# A nanobody against an acidic helix of adenosylcobinamide amidohydrolase

The surface covered by this nanobody was mostly helical, with small alanines lying beside negatively charged glutamate and aspartate side chains. It belonged to adenosylcobinamide amidohydrolase from Rhodobacterales. All structures and binding outcomes here were computed, and none was measured in an experiment.

Target sequence: MLTLSPPWLTFDLGQPMQILSFAPHNGGLVEARRILWREVRNADLSEDLDAIAWLEAQLEDREATDAVCFLTSRRLDAHRSATATEDGVTATAVVTAGLSNAERIGTRLPQTWMQPAKDWGTINIALRLSCPLGQTALIEALSLVAEARTAAVLEARTDLPTGRATGTGTDCIAVAVPKGCAAFAGKHTAAGHALGRAAYEATLAAVKDWQRDAEGW

Starting nanobody: QVQLVESGGGSVQAGGSLRLSCAASGSISSFHMMGWYRQAPGKQRELVAAIFEDGRKAYADFVKGRFTISRDNAKNTVYLQMNSLKPEDTAVYYCKAVRKVLGPTVERFRYWGQGTQVTVSS

Predicted starting complex, target first:
Amino acid sequence: MLTLSPPWLTFDLGQPMQILSFAPHNGGLVEARRILWREVRNADLSEDLDAIAWLEAQLEDREATDAVCFLTSRRLDAHRSATATEDGVTATAVVTAGLSNAERIGTRLPQTWMQPAKDWGTINIALRLSCPLGQTALIEALSLVAEARTAAVLEARTDLPTGRATGTGTDCIAVAVPKGCAAFAGKHTAAGHALGRAAYEATLAAVKDWQRDAEGW
Amino acid sequence: QVQLVESGGGSVQAGGSLRLSCAASGSISSFHMMGWYRQAPGKQRELVAAIFEDGRKAYADFVKGRFTISRDNAKNTVYLQMNSLKPEDTAVYYCKAVRKVLGPTVERFRYWGQGTQVTVSS
Repeated sequence: MLTLSPPWLTFDLGQPMQILSFAPHNGGLVEARRILWREVRNADLSEDLDAIAWLEAQLEDREATDAVCFLTSRRLDAHRSATATEDGVTATAVVTAGLSNAERIGTRLPQTWMQPAKDWGTINIALRLSCPLGQTALIEALSLVAEARTAAVLEARTDLPTGRATGTGTDCIAVAVPKGCAAFAGKHTAAGHALGRAAYEATLAAVKDWQRDAEGW
Repeated sequence: QVQLVESGGGSVQAGGSLRLSCAASGSISSFHMMGWYRQAPGKQRELVAAIFEDGRKAYADFVKGRFTISRDNAKNTVYLQMNSLKPEDTAVYYCKAVRKVLGPTVERFRYWGQGTQVTVSS
């Protein structure tokens, strides 16, 4: 169940799940029931270390330190979601996207182009999958979400002096599954197909909404 | 049982300074986090500043560099140095401590002080 109460977006998974992520709060492999987004203004954060401590203090105030939590400067009502089902396996992706700090992986923007961006953006993806996975399959699933994100960003066509953007410098992914023993989640499996489709569709929608908003800046 | 006792509150003119203290009945090095919260009449309690066991600090946006949180493990005390005080800083200030216990699940226990009044007159 997805609940928007700014400055928070809450994705209640319905049950405790195994969540693999590199989120700034409760990253790694944890068991949790919720994935949260905390909207931040660029002026709220001064240092990377201060940002993680700041976030934990905010979560303590909300009594949500047990959750996995993303940070984003993107307005939370611009979240986009997609659901896909393959052979009874359902995947739901929830995405917020901001591309003001976009980059093409493997290149470096010239110093003059990297002069101050007005807004610090990132792509944060929460992916819930209905089928239980073992740890190795969960790692594979996270890799597929990253592939789907990259495909969506390429399709949305954000061009830089160094080429077409593939993402941002602060992108983040959380994948939540019931605990289980399944060995594989590749793109030819039901799980891999469903999660790839959901992640691609939600990311593409969120990036295109950001591009529309950015045209008015 | 952990007890937290705040002190250092009082009345001050705008632009002035106060230093709040929070003394703990036990070792503060065992707390994951200690912090200061405030509540003005008719408003919800809000975070002011926090300090973690590893020394990391966090501040609310409205602090804007005016307040500094610190601790003295030898005295089992956490401080809030409040400079350039404004009338909107008028509130009851509460100390909070969080103990984190690792086990099959992570448990968090939360302790609050009784509060100390800060009044800033124009």

Residues are numbered sequentially along each chain, without an antibody numbering scheme. The starting nanobody met the target with its framework and all three binding loops, CDR1, CDR2 and CDR3. Each candidate was made from, and compared with, the best design so far, called the working design.

## The binder's face over A57 and E60

The first candidate, S29→F/A50→Y, was expected to be a stronger binder. In CDR2, A50 had only grazed target A57, whereas the larger tyrosine lay against both A57 and E60. Position 29, in CDR1, made no lasting target contact before or after.

Elsewhere, binder M33 gained contact with target E56, while binder Y37 formed a hydrogen bond to target D61 and binder L47 settled against it. Binder R56 lost its salt bridge to target E56, and the binder's own D61 no longer sat near the like charge of target D44. Better filling of the interface by tyrosine was a plausible cause of the gain, but neither change was tested alone. Both entered the working design.

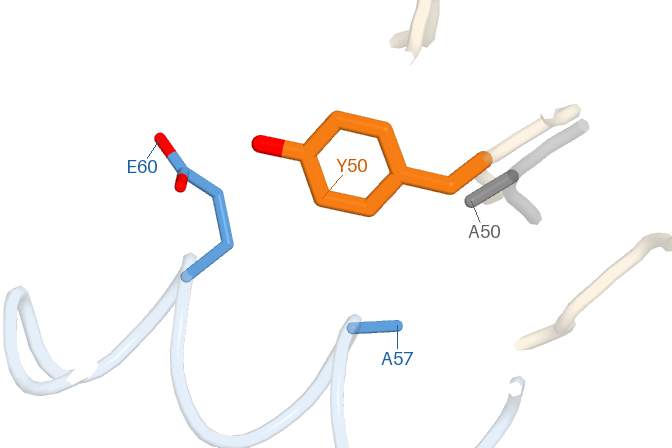
A50→Y beside target A57 and E60, with the old side chain in gray, the new one in orange and target residues in blue. Dashes in these pictures mark polar contacts in a single prediction; some don't hold up in repeat predictions, and the text doesn't count them.

R110→Y, in CDR3, gave what was expected to be a much weaker binder. The arginine had formed a salt bridge with target E60 and a hydrogen bond to target T65. Neutral tyrosine cannot pair with the acid's charge, which may be why the candidate could not be placed reliably on the target.

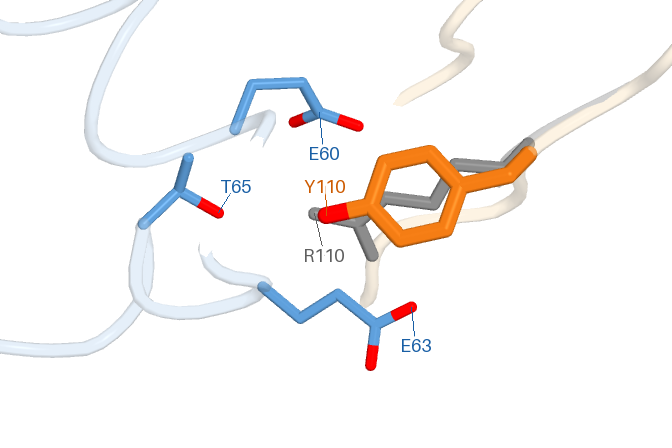
R110→Y overlaid on the working design's pose, with target E60, E63 and T65.

## Around target E56 and A53

With M33→N in CDR1, the nanobody was expected to be a far weaker binder. Methionine had rested against target E56 and E60, whose side chains offer nonpolar carbon behind their charged tips. The shorter, polar asparagine probably could not cover that surface, and no convincing complex emerged.

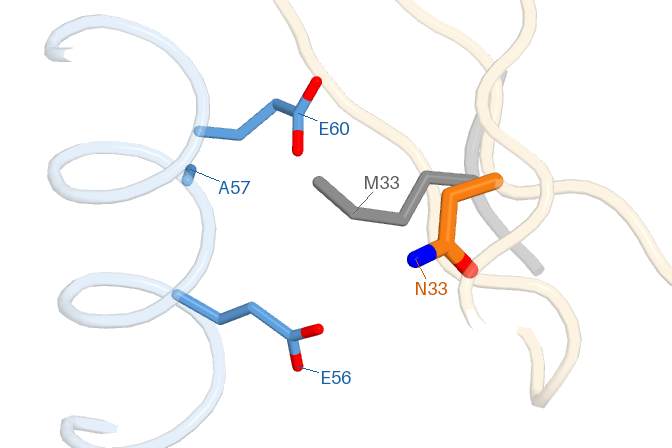
M33→N superimposed on the working design's pose, near target E56, A57 and E60.

A much weaker binder was also expected from R108→S. This CDR3 arginine had paired its charge with target E56 and leaned on target T65. Serine has neither the charge nor the reach, a likely reason the binding arrangement became uncertain.

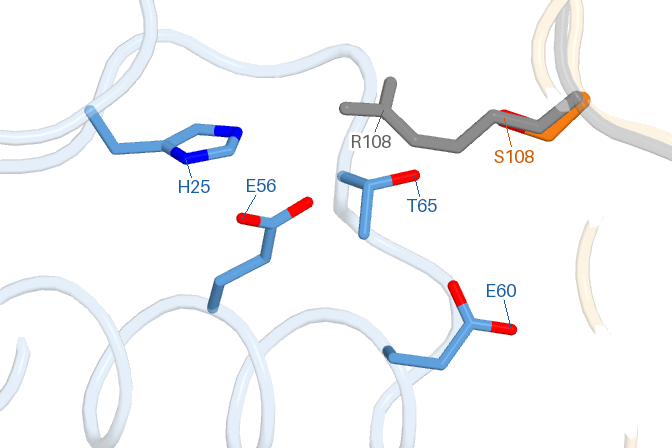
R108→S laid onto the working design's pose, among target H25, E56, E60 and T65.

The CDR2 change F52→Y was expected to make a far weaker binder. Phenylalanine had sat against target A53 and E56, but the tyrosine version had no dependable placement. The added hydroxyl may have lacked room or a hydrogen-bonding partner in a spot suited to a plain ring.

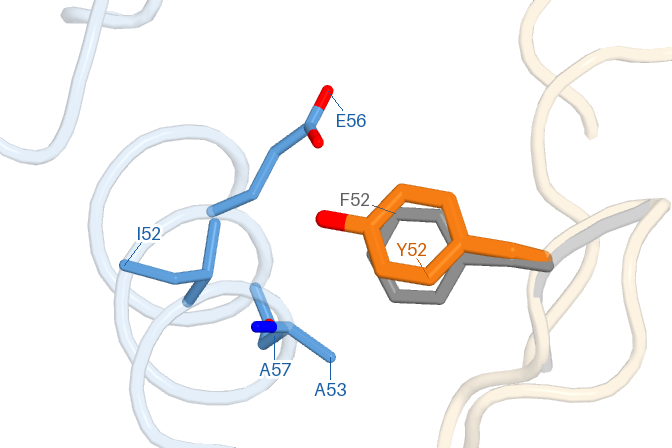
F52→Y set in the working design's pose, with target I52, A53, E56 and A57.

Further along CDR2, K57→N led to the expectation of a much weaker binder. The lysine had only brushed target A53, too little to explain why the complex became uncertain without it. Its positive charge might have helped at a distance on this acidic surface.

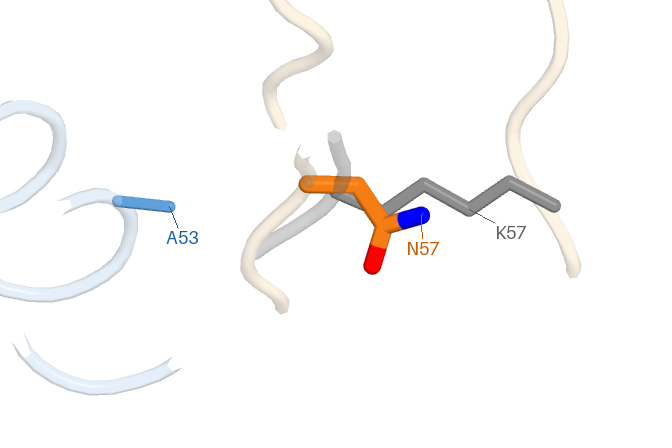
K57→N next to target A53.

F52→L was expected to be a far weaker binder as well. Leucine kept the position hydrophobic but removed the flat ring that had covered target A53 and E56, and no clear binding mode remained. Together with the tyrosine result, this suggested that the site favored both phenylalanine's shape and its lack of a polar group.

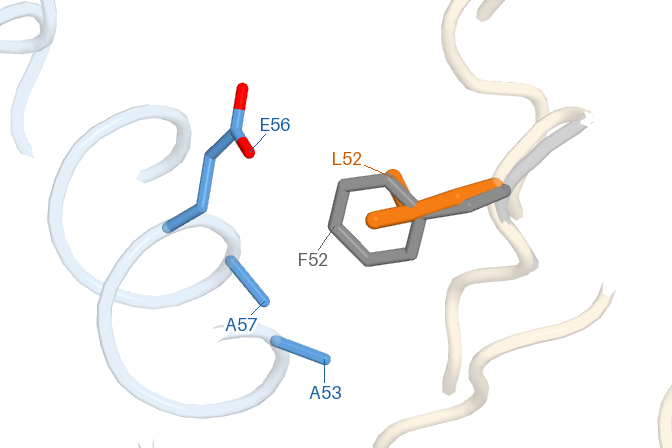
F52→L overlaid on the working design's pose, beside target A53, E56 and A57.

## The side chains surrounding target E60

The paired change Y50→F/K57→D was expected to yield a much weaker binder. It took the hydroxyl off the ring lying on target A57 and E60, and reversed the charge near target A53. The new contacts could not be established. Since removing K57 had already been costly, the aspartate was a reasonable suspect, but the value of the Y50 hydroxyl remained unknown.

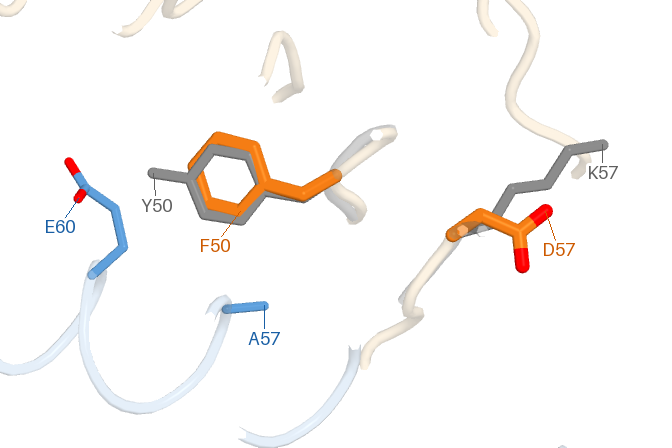
Y50→F/K57→D, with target A57 and E60.

For V98→T in CDR3, the expectation was a far weaker binder. Valine had pressed against target E60, whereas the threonine candidate found no reliable fit. Threonine is nearly the same shape, with a hydroxyl in place of a methyl group, so nonpolar character appeared to matter here.

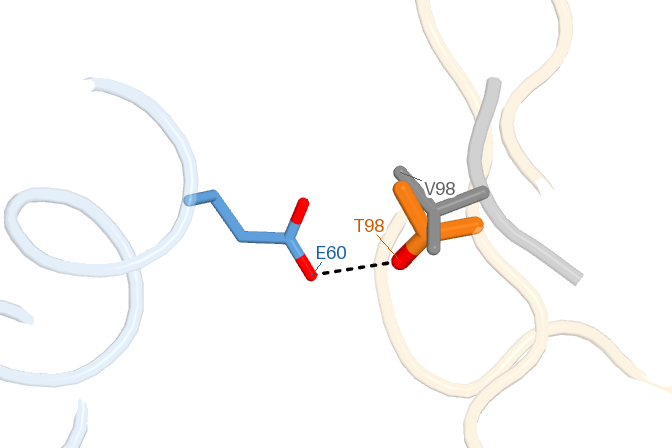
V98→T beside target E60.

V98→K, at the same position, was likewise expected to be a much weaker binder. Lysine could in principle have turned valine's contact with target E60 into a salt bridge, yet no trustworthy complex was modelled. Binder K96 and R110 already paired with that acid, and both substitutions pointed to a need for a compact, nonpolar residue alongside them.

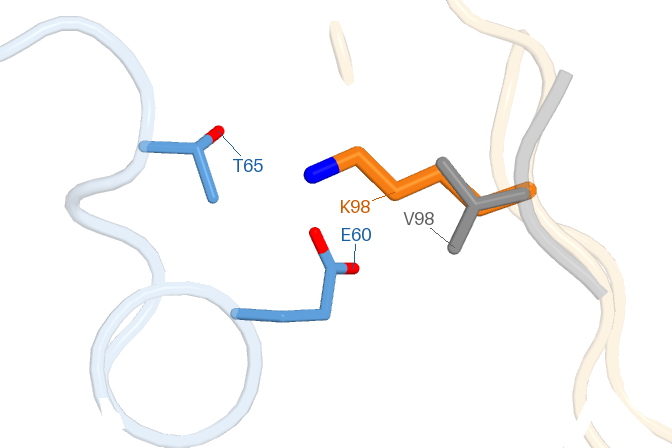
V98→K superimposed on the working design's pose, with target E60 and T65.

Combining R56→T/R110→Y produced a candidate expected to be a far weaker binder. In CDR2, R56 had rested on target A53, while R110 had engaged target E60 and T65. Without these positive side chains, the nanobody's position was unresolved. R110→Y had done similar damage alone, so the result said little about threonine at 56.

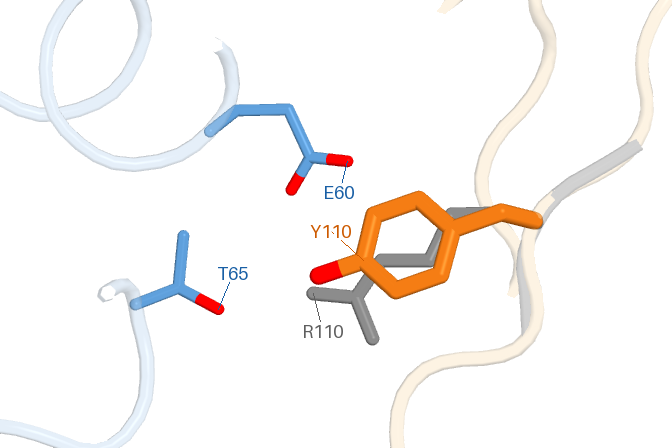
R110→Y from the paired change, laid onto the working design's pose near target E60 and T65.

## CDR3 at the edge of the interface

F109→Y was expected to be a stronger binder. Neither ring made steady contact with the target, so the contacts did not explain the gain. Lying between binder R108 and R110, the tyrosine may have helped hold their loop in a useful shape. It joined F29 and Y50 in the working design.

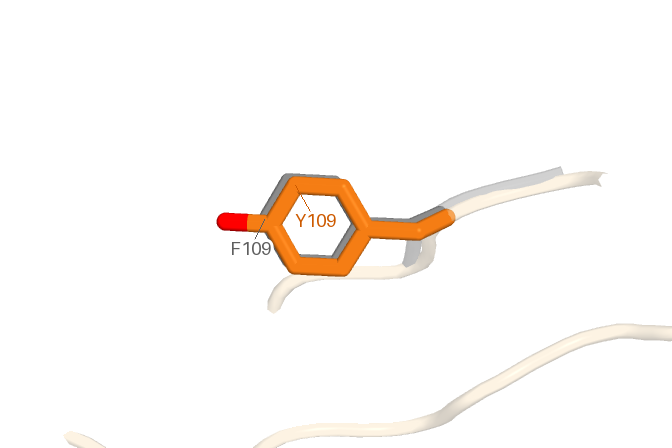
F109→Y, with no target residue near enough to be drawn.

From T105→E, too, a stronger binder was expected. Threonine had made no persistent target contact, and the new glutamate came near target E31. Like charges normally repel, so this proximity did not account for the improvement, although an effect on the loop's shape was possible. E105 was carried forward.

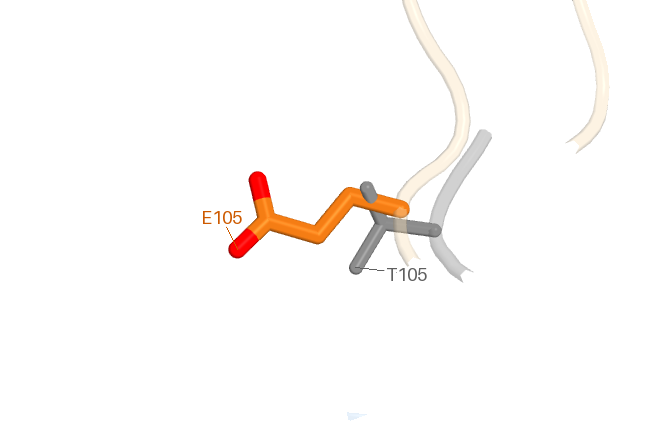
T105→E, with no target residue within drawing range.

## From the rim near target D50 to the center at E60

The CDR2 change R56→H was expected to give a much weaker binder. In the working design, this arginine now lay against target D50 and A53, without a salt bridge. Histidine is shorter and mostly neutral, so lost reach or lost general attraction to the acidic surface could explain the lack of a credible complex.

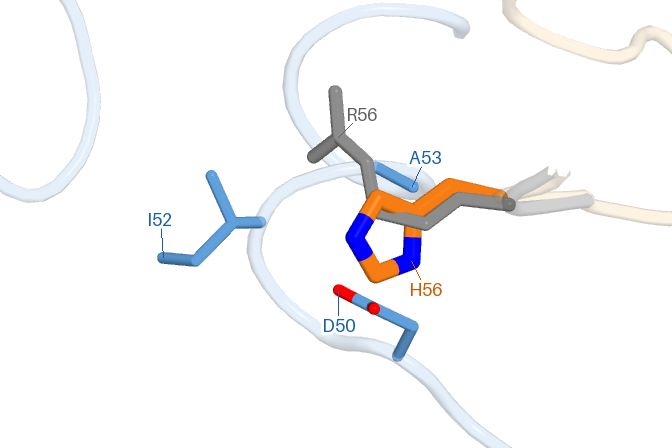
R56→H overlaid on the working design's pose, with target D50, I52 and A53.

In CDR1, F31→L left a nanobody expected to be a far weaker binder. F31 had no consistent contact with the target, so the contacts offered no reason why the leucine version could not be placed. The ring may have supported the loop carrying binder H32 and M33, both of which touched target E56.

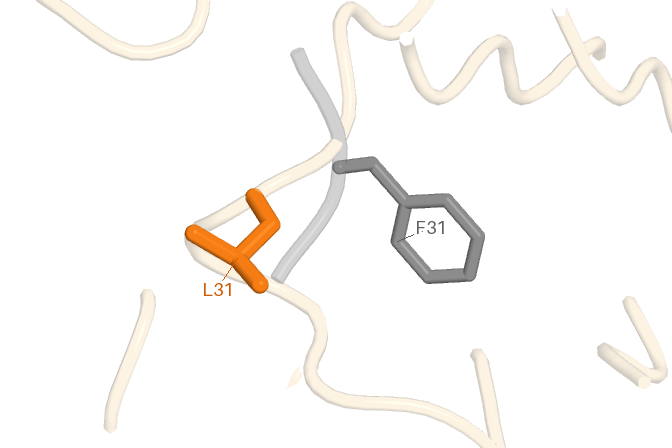
F31→L set in the working design's pose, with no target residue close enough to show.

The candidate carrying K96→I in CDR3 was expected to be a much weaker binder. Lysine had lain against target E60 and formed a salt bridge with it. Isoleucine removed that charge pairing, which probably explained why no well-defined complex was found.

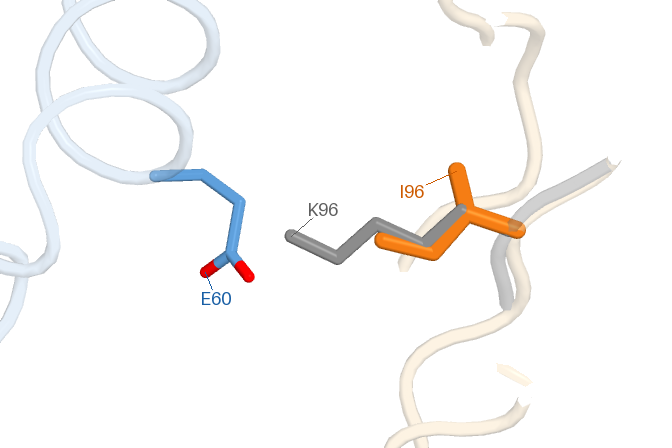
K96→I superimposed on the working design's pose, beside target E60.

## The interface as a whole

The best design overall carried S29→F/A50→Y/T105→E/F109→Y. It was expected to be a far stronger binder than the starting nanobody, and its interface was predicted with confidence.

Final nanobody: QVQLVESGGGSVQAGGSLRLSCAASGSIFSFHMMGWYRQAPGKQRELVAYIFEDGRKAYADFVKGRFTISRDNAKNTVYLQMNSLKPEDTAVYYCKAVRKVLGPEVERYRYWGQGTQVTVSS

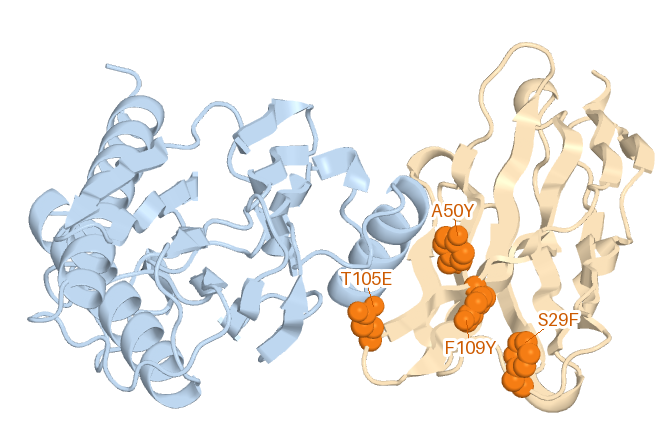
The whole final complex, with the target in pale blue, the binder in pale orange and side chains that differ from the start as orange spheres.

The predictions favored long, positive side chains facing target E56 and E60. Binder K96 and R110 paired with E60, R108 reached both acids, and both arginines hydrogen-bonded to target T65. They also favored close packing around those charges: binder M33 across the glutamates, a compact, nonpolar V98 against E60, and the plain ring of F52 over target A53 and E56.

Binder Y50 covered target A57 and E60, although its predicted benefit was seen only together with F29. Binder H32 hydrogen-bonded to target E56, and framework residues Y37 and L47 met target D61, but these positions were never varied.

The changes to avoid, by these predictions, were removing positive charge at binder positions 56, 57, 96, 108 or 110, adding polarity at 33, 52 or 98, and trading the ring at 31 or 52 for leucine. The favored design kept that charged, closely packed center intact and varied CDR3 at positions 105 and 109, just outside it.